# Editing a nanobody against a nuclear transport factor 2 family protein

The target, a nuclear transport factor 2 family protein from Actinomycetes: MSNDNIILRGAASDALSGWTDLWNGELAKAEAICTPDVRIHFGGRTIGEAGDQVSTPSDLAGLIATFRATRPGLLYRVVEAYATADWGYSVWDATMGELHVGGIDTFHFTDGRIAHVYSVTAERPMSTSRRPPGGPG

The starting nanobody, numbered sequentially along its chain: EVQLVESGGGLVQAGGSLRLSCVASGINIYNHWMAWYRQPPGNERDWVATIFKTSLFYADSVKGRFTVSRDNAKNTLYLQMNSLEPEDTATYYCWDFDSDIWGQGTLVTVSS

This is the structural model for those sequences.
Amino acid sequence: MSNDNIILRGAASDALSGWTDLWNGELAKAEAICTPDVRIHFGGRTIGEAGDQVSTPSDLAGLIATFRATRPGLLYRVVEAYATADWGYSVWDATMGELHVGGIDTFHFTDGRIAHVYSVTAERPMSTSRRPPGGPG
Amino acid sequence: EVQLVESGGGLVQAGGSLRLSCVASGINIYNHWMAWYRQPPGNERDWVATIFKTSLFYADSVKGRFTVSRDNAKNTLYLQMNSLEPEDTATYYCWDFDSDIWGQGTLVTVSS
Repeated sequence: MSNDNIILRGAASDALSGWTDLWNGELAKAEAICTPDVRIHFGGRTIGEAGDQVSTPSDLAGLIATFRATRPGLLYRVVEAYATADWGYSVWDATMGELHVGGIDTFHFTDGRIAHVYSVTAERPMSTSRRPPGGPG
Repeated sequence: EVQLVESGGGLVQAGGSLRLSCVASGINIYNHWMAWYRQPPGNERDWVATIFKTSLFYADSVKGRFTVSRDNAKNTLYLQMNSLEPEDTATYYCWDFDSDIWGQGTLVTVSS
């Protein structure tokens, strides 16, 4: 089965929006958008193996709070994101002062909630300075 | 009821060491995100260190000098502070993220 028409609305799309809010410090979003047994794996060393110990939304909120505690002004911004009912991804940038990197997260959804995430932080921003023809609109 | 009680603060000369303790009741500190914060005189609280299960996290300003640890049998969180500097002068607080409960604080004064 393929749902080739992109479906960017509904609970999964709301969960992706909430994910960005969560990483930007809205910690209550963890319970709202994740399954009770949420899992996350970080492929890079920025957070690393601490993510493997996350098994509840509260664990995830604590990890994010801890990560942000040394990073005043840390701001995440979505470059590109898509979701279906079952899975999705987000390409993102992060800034803090002159630091500018990006990354990619992939998501598995269960009933519109985030159940499993793979996350990798890259060394460069994922955004580019070039705009596609046609501009905003 | 969650209660956190810090102790071990005092006056110490620069270069010295202190170990702070935080005795917890009403929670199992192994399963909670437990943290040390400090409030320098006239300033906001600054994060110092966090422990969760086997994971340890430190502010850049204290890395290599401070060590957070716990004794699960005593339900006690520790902060070992070495190579103390006058800038480390502050009231140190133990905090449980999960319950949002703070201890009363213990004062550390580092003299030159």

All structures and binding changes here are computed predictions, not laboratory measurements.

## D to K at position 98

Predicted binding improves with lysine at this CDR3 position. The binder's D98 hydrogen-bonds to target S58, whereas K98 only grazes it, and binder W33 stops packing against target D59. These contacts do not explain the gain, though a positive charge may suit a surface bearing D59. This candidate becomes the running best.

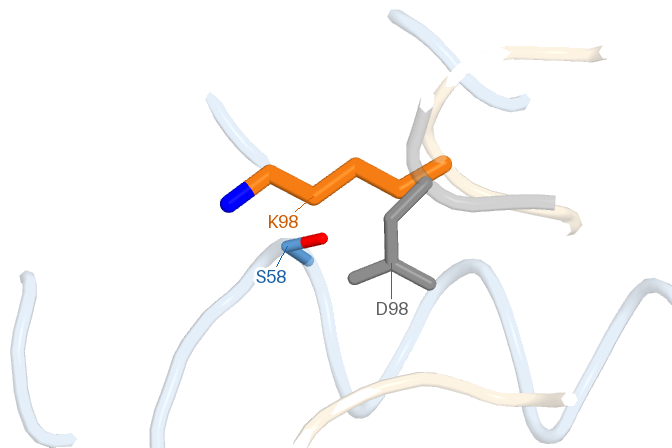
D to K at position 98 beside target S58, with the old side chain gray, the new one orange and the target blue. These views use one predicted model apiece and draw its polar contacts as dashes; some don't hold up in repeat predictions, and the text doesn't count them.

## S to D at position 55, F to M at position 97

The predicted call on this pair is much weaker binding. In the running best, CDR2's S55 touches target A50 and hydrogen-bonds to Q53, while CDR3's F97 lies against target L27, A61, G62 and A65. The candidate has no reliable pose. A negative charge near target E49 or the missing ring could be responsible. Neither edit is kept.

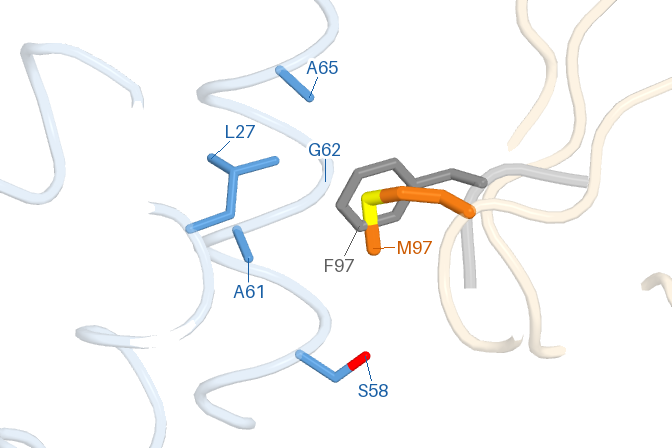
F to M at position 97, with target L27, S58, A61, G62 and A65.

## T to S at position 50, S to V at position 55

The short version for these CDR2 edits is better predicted binding. Binder S50 largely gives up threonine's contact with target T66. V55 trades the hydrogen bond to target Q53 for packing against helical E49 and A50, and binder T54 loses its backbone bond to Q53. Nonpolar packing may be worth more here than those bonds, but the edits share the credit. Both join the running best.

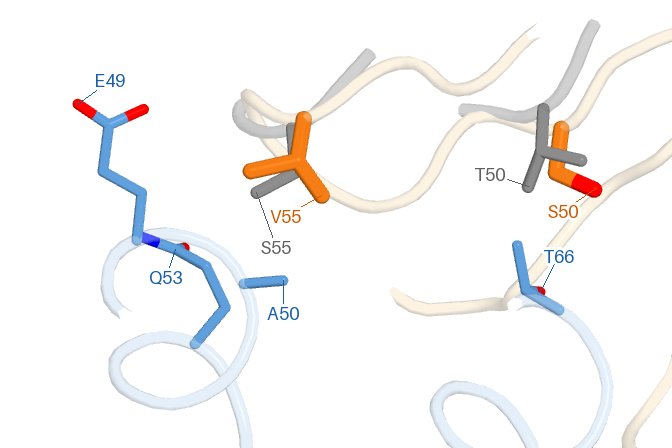
T to S at position 50 and S to V at position 55, with target E49, A50, Q53 and T66.

## F to Y at position 52

Following this edit, the complex shows greatly impaired predicted binding. CDR2's F52 rests against target Q53 and D59, but no dependable pose emerges with tyrosine. The added hydroxyl may lack room or a hydrogen-bond partner. F52 stays.

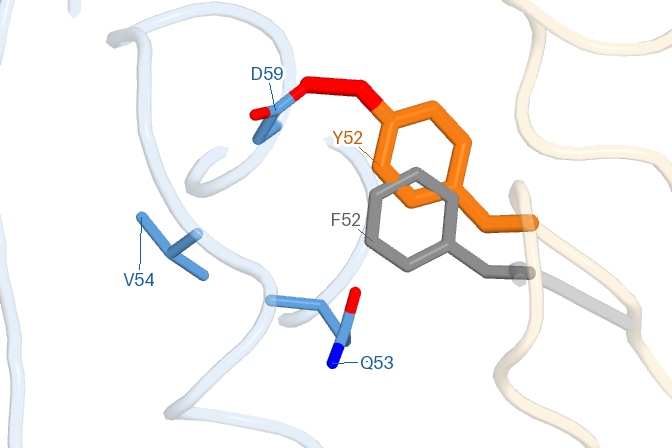
F to Y at position 52, with target Q53, V54 and D59.

## W to F at position 33, V to S at position 55

Predicted binding under these edits is severely impaired. CDR1's W33 hydrogen-bonds to the target's D59 backbone and covers D59, G62, L63 and T66. Phenylalanine, smaller and lacking a ring NH, retains only G62 and L63. Binder S55 loses target E49 and regains the bond to Q53. Added contacts from binder W47, T54 and F57 apparently cannot compensate, and both edits are dropped.

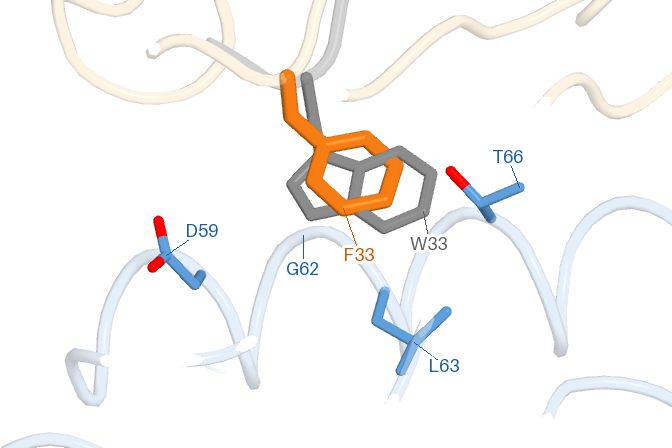
W to F at position 33, with target D59, G62, L63 and T66.

## V to H at position 55

Histidine here is predicted to reduce binding sharply. Like valine, it touches target E49 and A50, and it adds a hydrogen bond to E49's backbone. The contacts leave the loss unexplained, although a bulkier, polar ring may fit poorly. V55 stays.

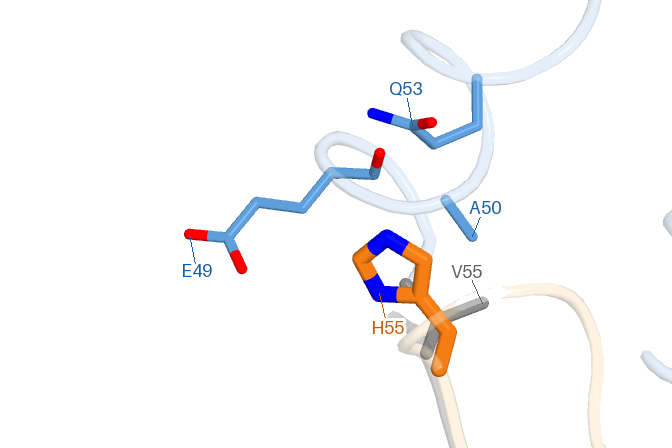
V to H at position 55, with target E49, A50 and Q53.

## N to K at position 31, K to I at position 53

For this pair, expect far worse binding. CDR1 position 31 only brushes target D59 with either residue. In CDR2, isoleucine still packs against target Q53 but loses lysine's hydrogen bond to its backbone. That bond may matter, though the edits cannot be separated. Neither is kept.

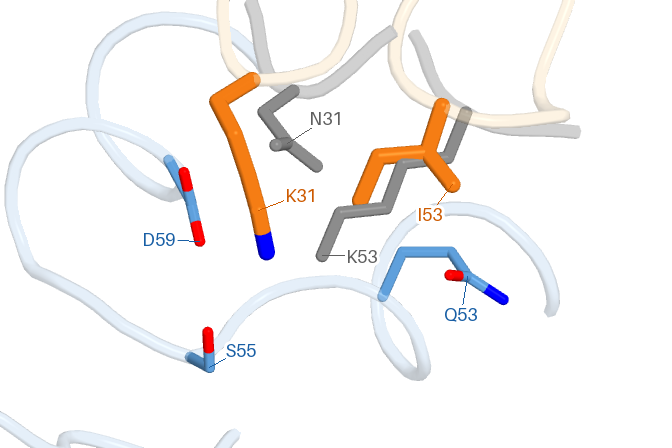
N to K at position 31 and K to I at position 53, with target Q53, S55 and D59.

## V to S at position 55, F to Y at position 57

After these edits, the modelled complex binds far more poorly. In the running best, V55 meets target E49 and A50, and CDR2's F57 meets target T46, A50 and T66. Both edits put hydroxyls into this packing, which may be costly, but the pose is too uncertain to tell. Both are discarded.

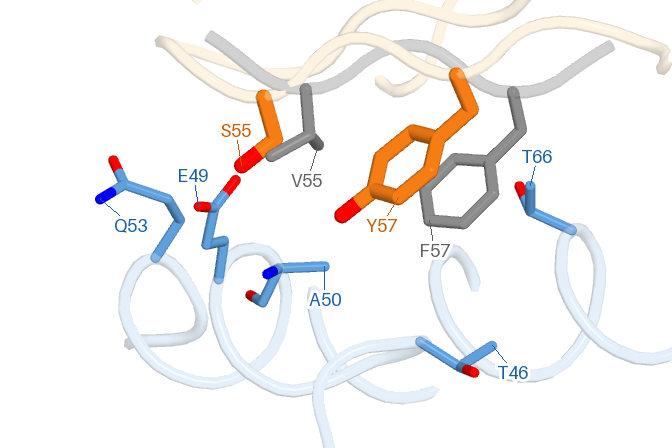
V to S at position 55 and F to Y at position 57, with target T46, E49, A50, Q53 and T66.

## N to Y at position 31

Predicted binding with tyrosine is essentially preserved. Both side chains scarcely reach target D59, suggesting that this position lies at the interface's edge. The running best keeps N31.

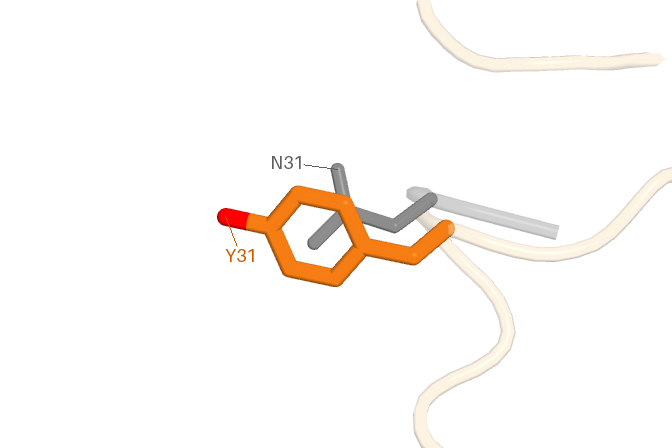
N to Y at position 31, with no target residue close enough to draw.

## V to W at position 55

The prediction for tryptophan is a steep drop in binding. Valine's contacts with target E49 and A50 give way to an unreliable pose. Together with histidine, this suggests little room for a ring. V55 stays.

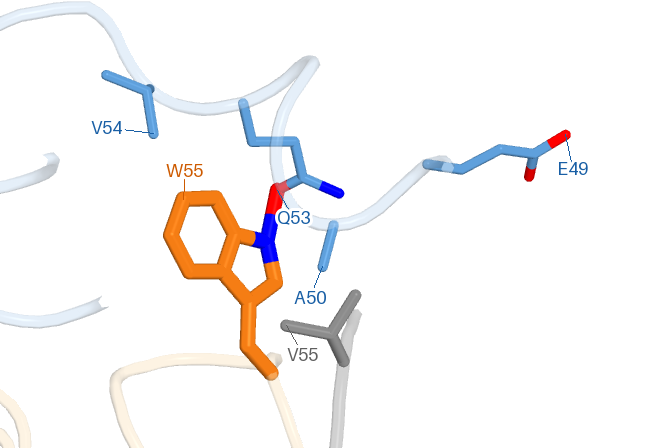
V to W at position 55, with target E49, A50, Q53 and V54.

## K to S at position 98

In short, serine is predicted to bind worse. In the running best's model, K98 packs against target S58, which serine hardly reaches. Lysine has now beaten two shorter residues, so its length, its charge or both probably help. K98 stays.

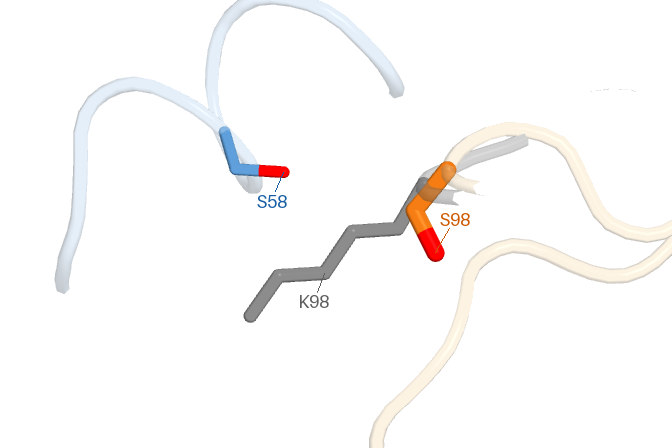
K to S at position 98, beside target S58.

## M to I at position 34, L to A at position 56

Following these edits, the complex shows improved predicted binding. Neither position, in CDR1 and CDR2 respectively, touches the target consistently before or after. Contacts cannot explain the gain, which might come from the positioning of neighbors such as binder W33 and F57. Both edits enter the running best.

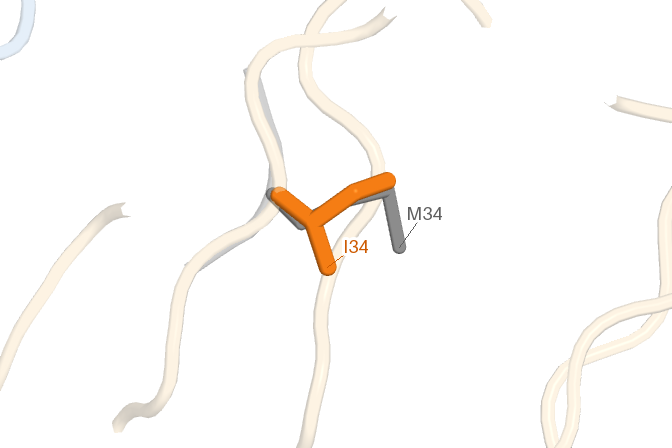
M to I at position 34, with no target residue close enough to draw.

## F to L at position 57

Predicted binding under this edit is about the same. Leucine loses target A50 and only skims T46 and T66. Meanwhile, binder W47 gains contact with T66 and binder K53 forms a salt bridge with target D59, perhaps offsetting the loss. The running best keeps F57.

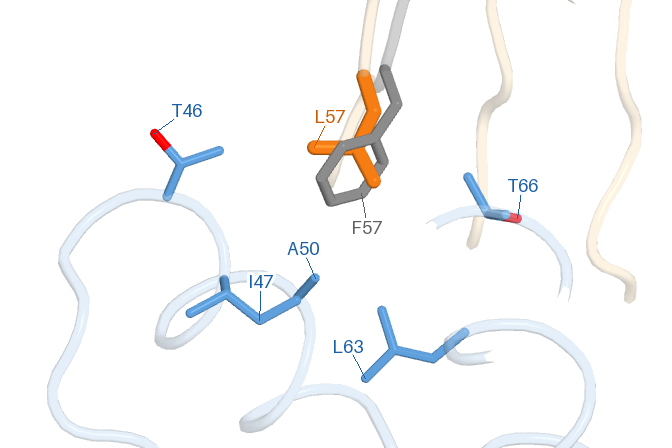
F to L at position 57, with target T46, I47, A50, L63 and T66.

## W to L at position 33, F to V at position 97

Together, these edits are predicted to weaken binding greatly. Binder L33 loses the backbone hydrogen bond and retains only target G62 and T66, while V97 reaches only A65. Binder F52 gains contacts, but W47 loses target A69 and K53 loses its bond to Q53. Small target residues such as glycine and alanine leave shallow surfaces that broad rings probably cover better. Neither edit is kept.

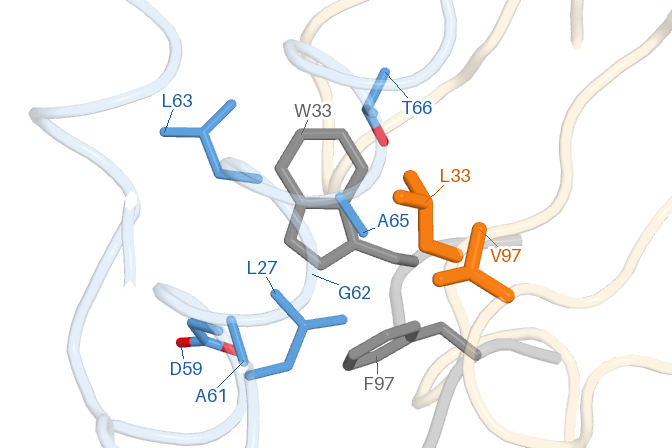
W to L at position 33 and F to V at position 97, with target L27, D59, A61, G62, L63, A65 and T66.

## T to N at position 54, F to L at position 97

The forecast for this pair is much worse binding. CDR2's T54 has little contact with target Q53, whereas F97 covers the patch around target G62. The candidate has no trustworthy pose. Losing the ring is the likelier cause, though this is not isolated. Both edits are dropped.

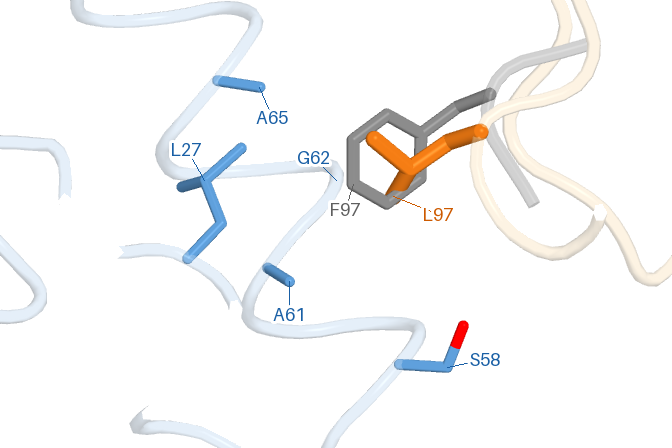
F to L at position 97, with target L27, S58, A61, G62 and A65.

## F to E at position 52, V to I at position 55

After these edits, predicted binding falls steeply. No reliable pose replaces F52's contacts with target Q53 and D59 or V55's with E49 and A50. Glutamate would bring a negative charge close to D59, and isoleucine might crowd valine's site. Neither edit is kept.

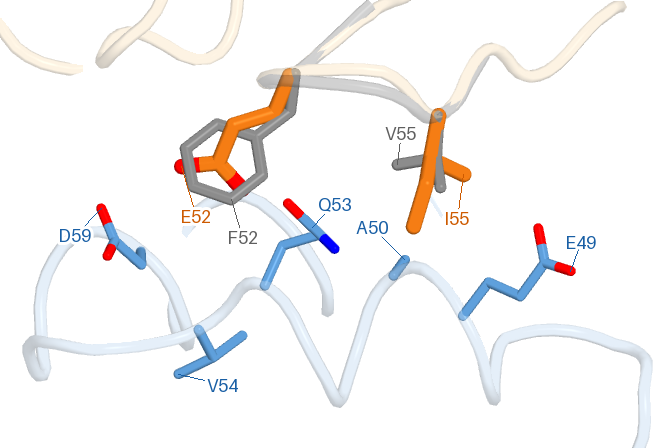
F to E at position 52 and V to I at position 55, laid onto the earlier design's pose, with target E49, A50, Q53, V54 and D59.

## S to T at position 50, V to S at position 55

Predicted binding is impaired by restoring these starting residues. Binder T50 again packs against target T66, and S55 exchanges E49 contact for the Q53 hydrogen bond. Binder W33 also loses its packing against target D59. This supports keeping S50 and V55 as a pair, without showing which matters more.

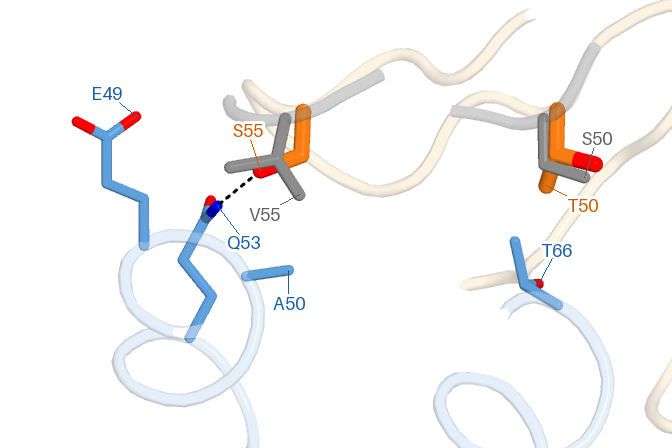
S to T at position 50 and V to S at position 55, with target E49, A50, Q53 and T66.

## F to W at position 52, F to L at position 57

The predicted call here is a large loss of binding. Binder W52 adds target A50 and V54 to phenylalanine's contacts, but L57 retains only T66, and V55 loses E49. Since L57 alone changes little, suspicion falls on tryptophan, whose bulk may displace its neighbors. Neither edit is kept.

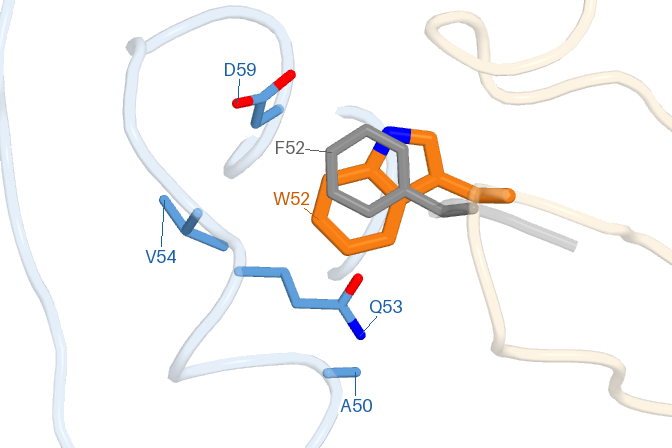
F to W at position 52, with target A50, Q53, V54 and D59.

## The overall best design

The last running best carries I34, S50, V55, A56 and K98. It has a confidently modelled interface and is predicted to bind far better than the start.

Its sequence: EVQLVESGGGLVQAGGSLRLSCVASGINIYNHWIAWYRQPPGNERDWVASIFKTVAFYADSVKGRFTVSRDNAKNTLYLQMNSLEPEDTATYYCWDFKSDIWGQGTLVTVSS

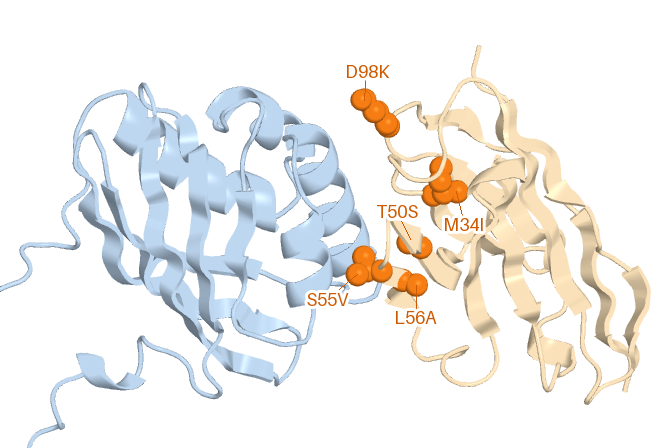
The whole final complex, with the target pale blue, the binder pale orange and side chains that differ from the start as orange spheres.

## What this target wants from a binder

The predictions favor aromatic cover over the target's helical surface: binder W33 across D59, G62, L63 and T66 with its backbone hydrogen bond, and F97 across L27, A61, G62 and A65. Smaller replacements fare badly, though always alongside another edit. Framework W47, never varied, covers target A69 and T70.

In CDR2, they favor F52 against target Q53 and D59, K53 bonded to Q53's backbone, and compact, nonpolar V55 against E49 and A50, paired with S50. Position 57 accepts phenylalanine or leucine. Elsewhere, they favor long, positive K98 near target S58, and I34 with A56 away from direct contact.

They disfavor enlarging F52, placing rings at position 55 and, less certainly, adding acidic side chains near target E49 or D59. An extra hydrogen bond or a broader footprint does not by itself improve predicted binding.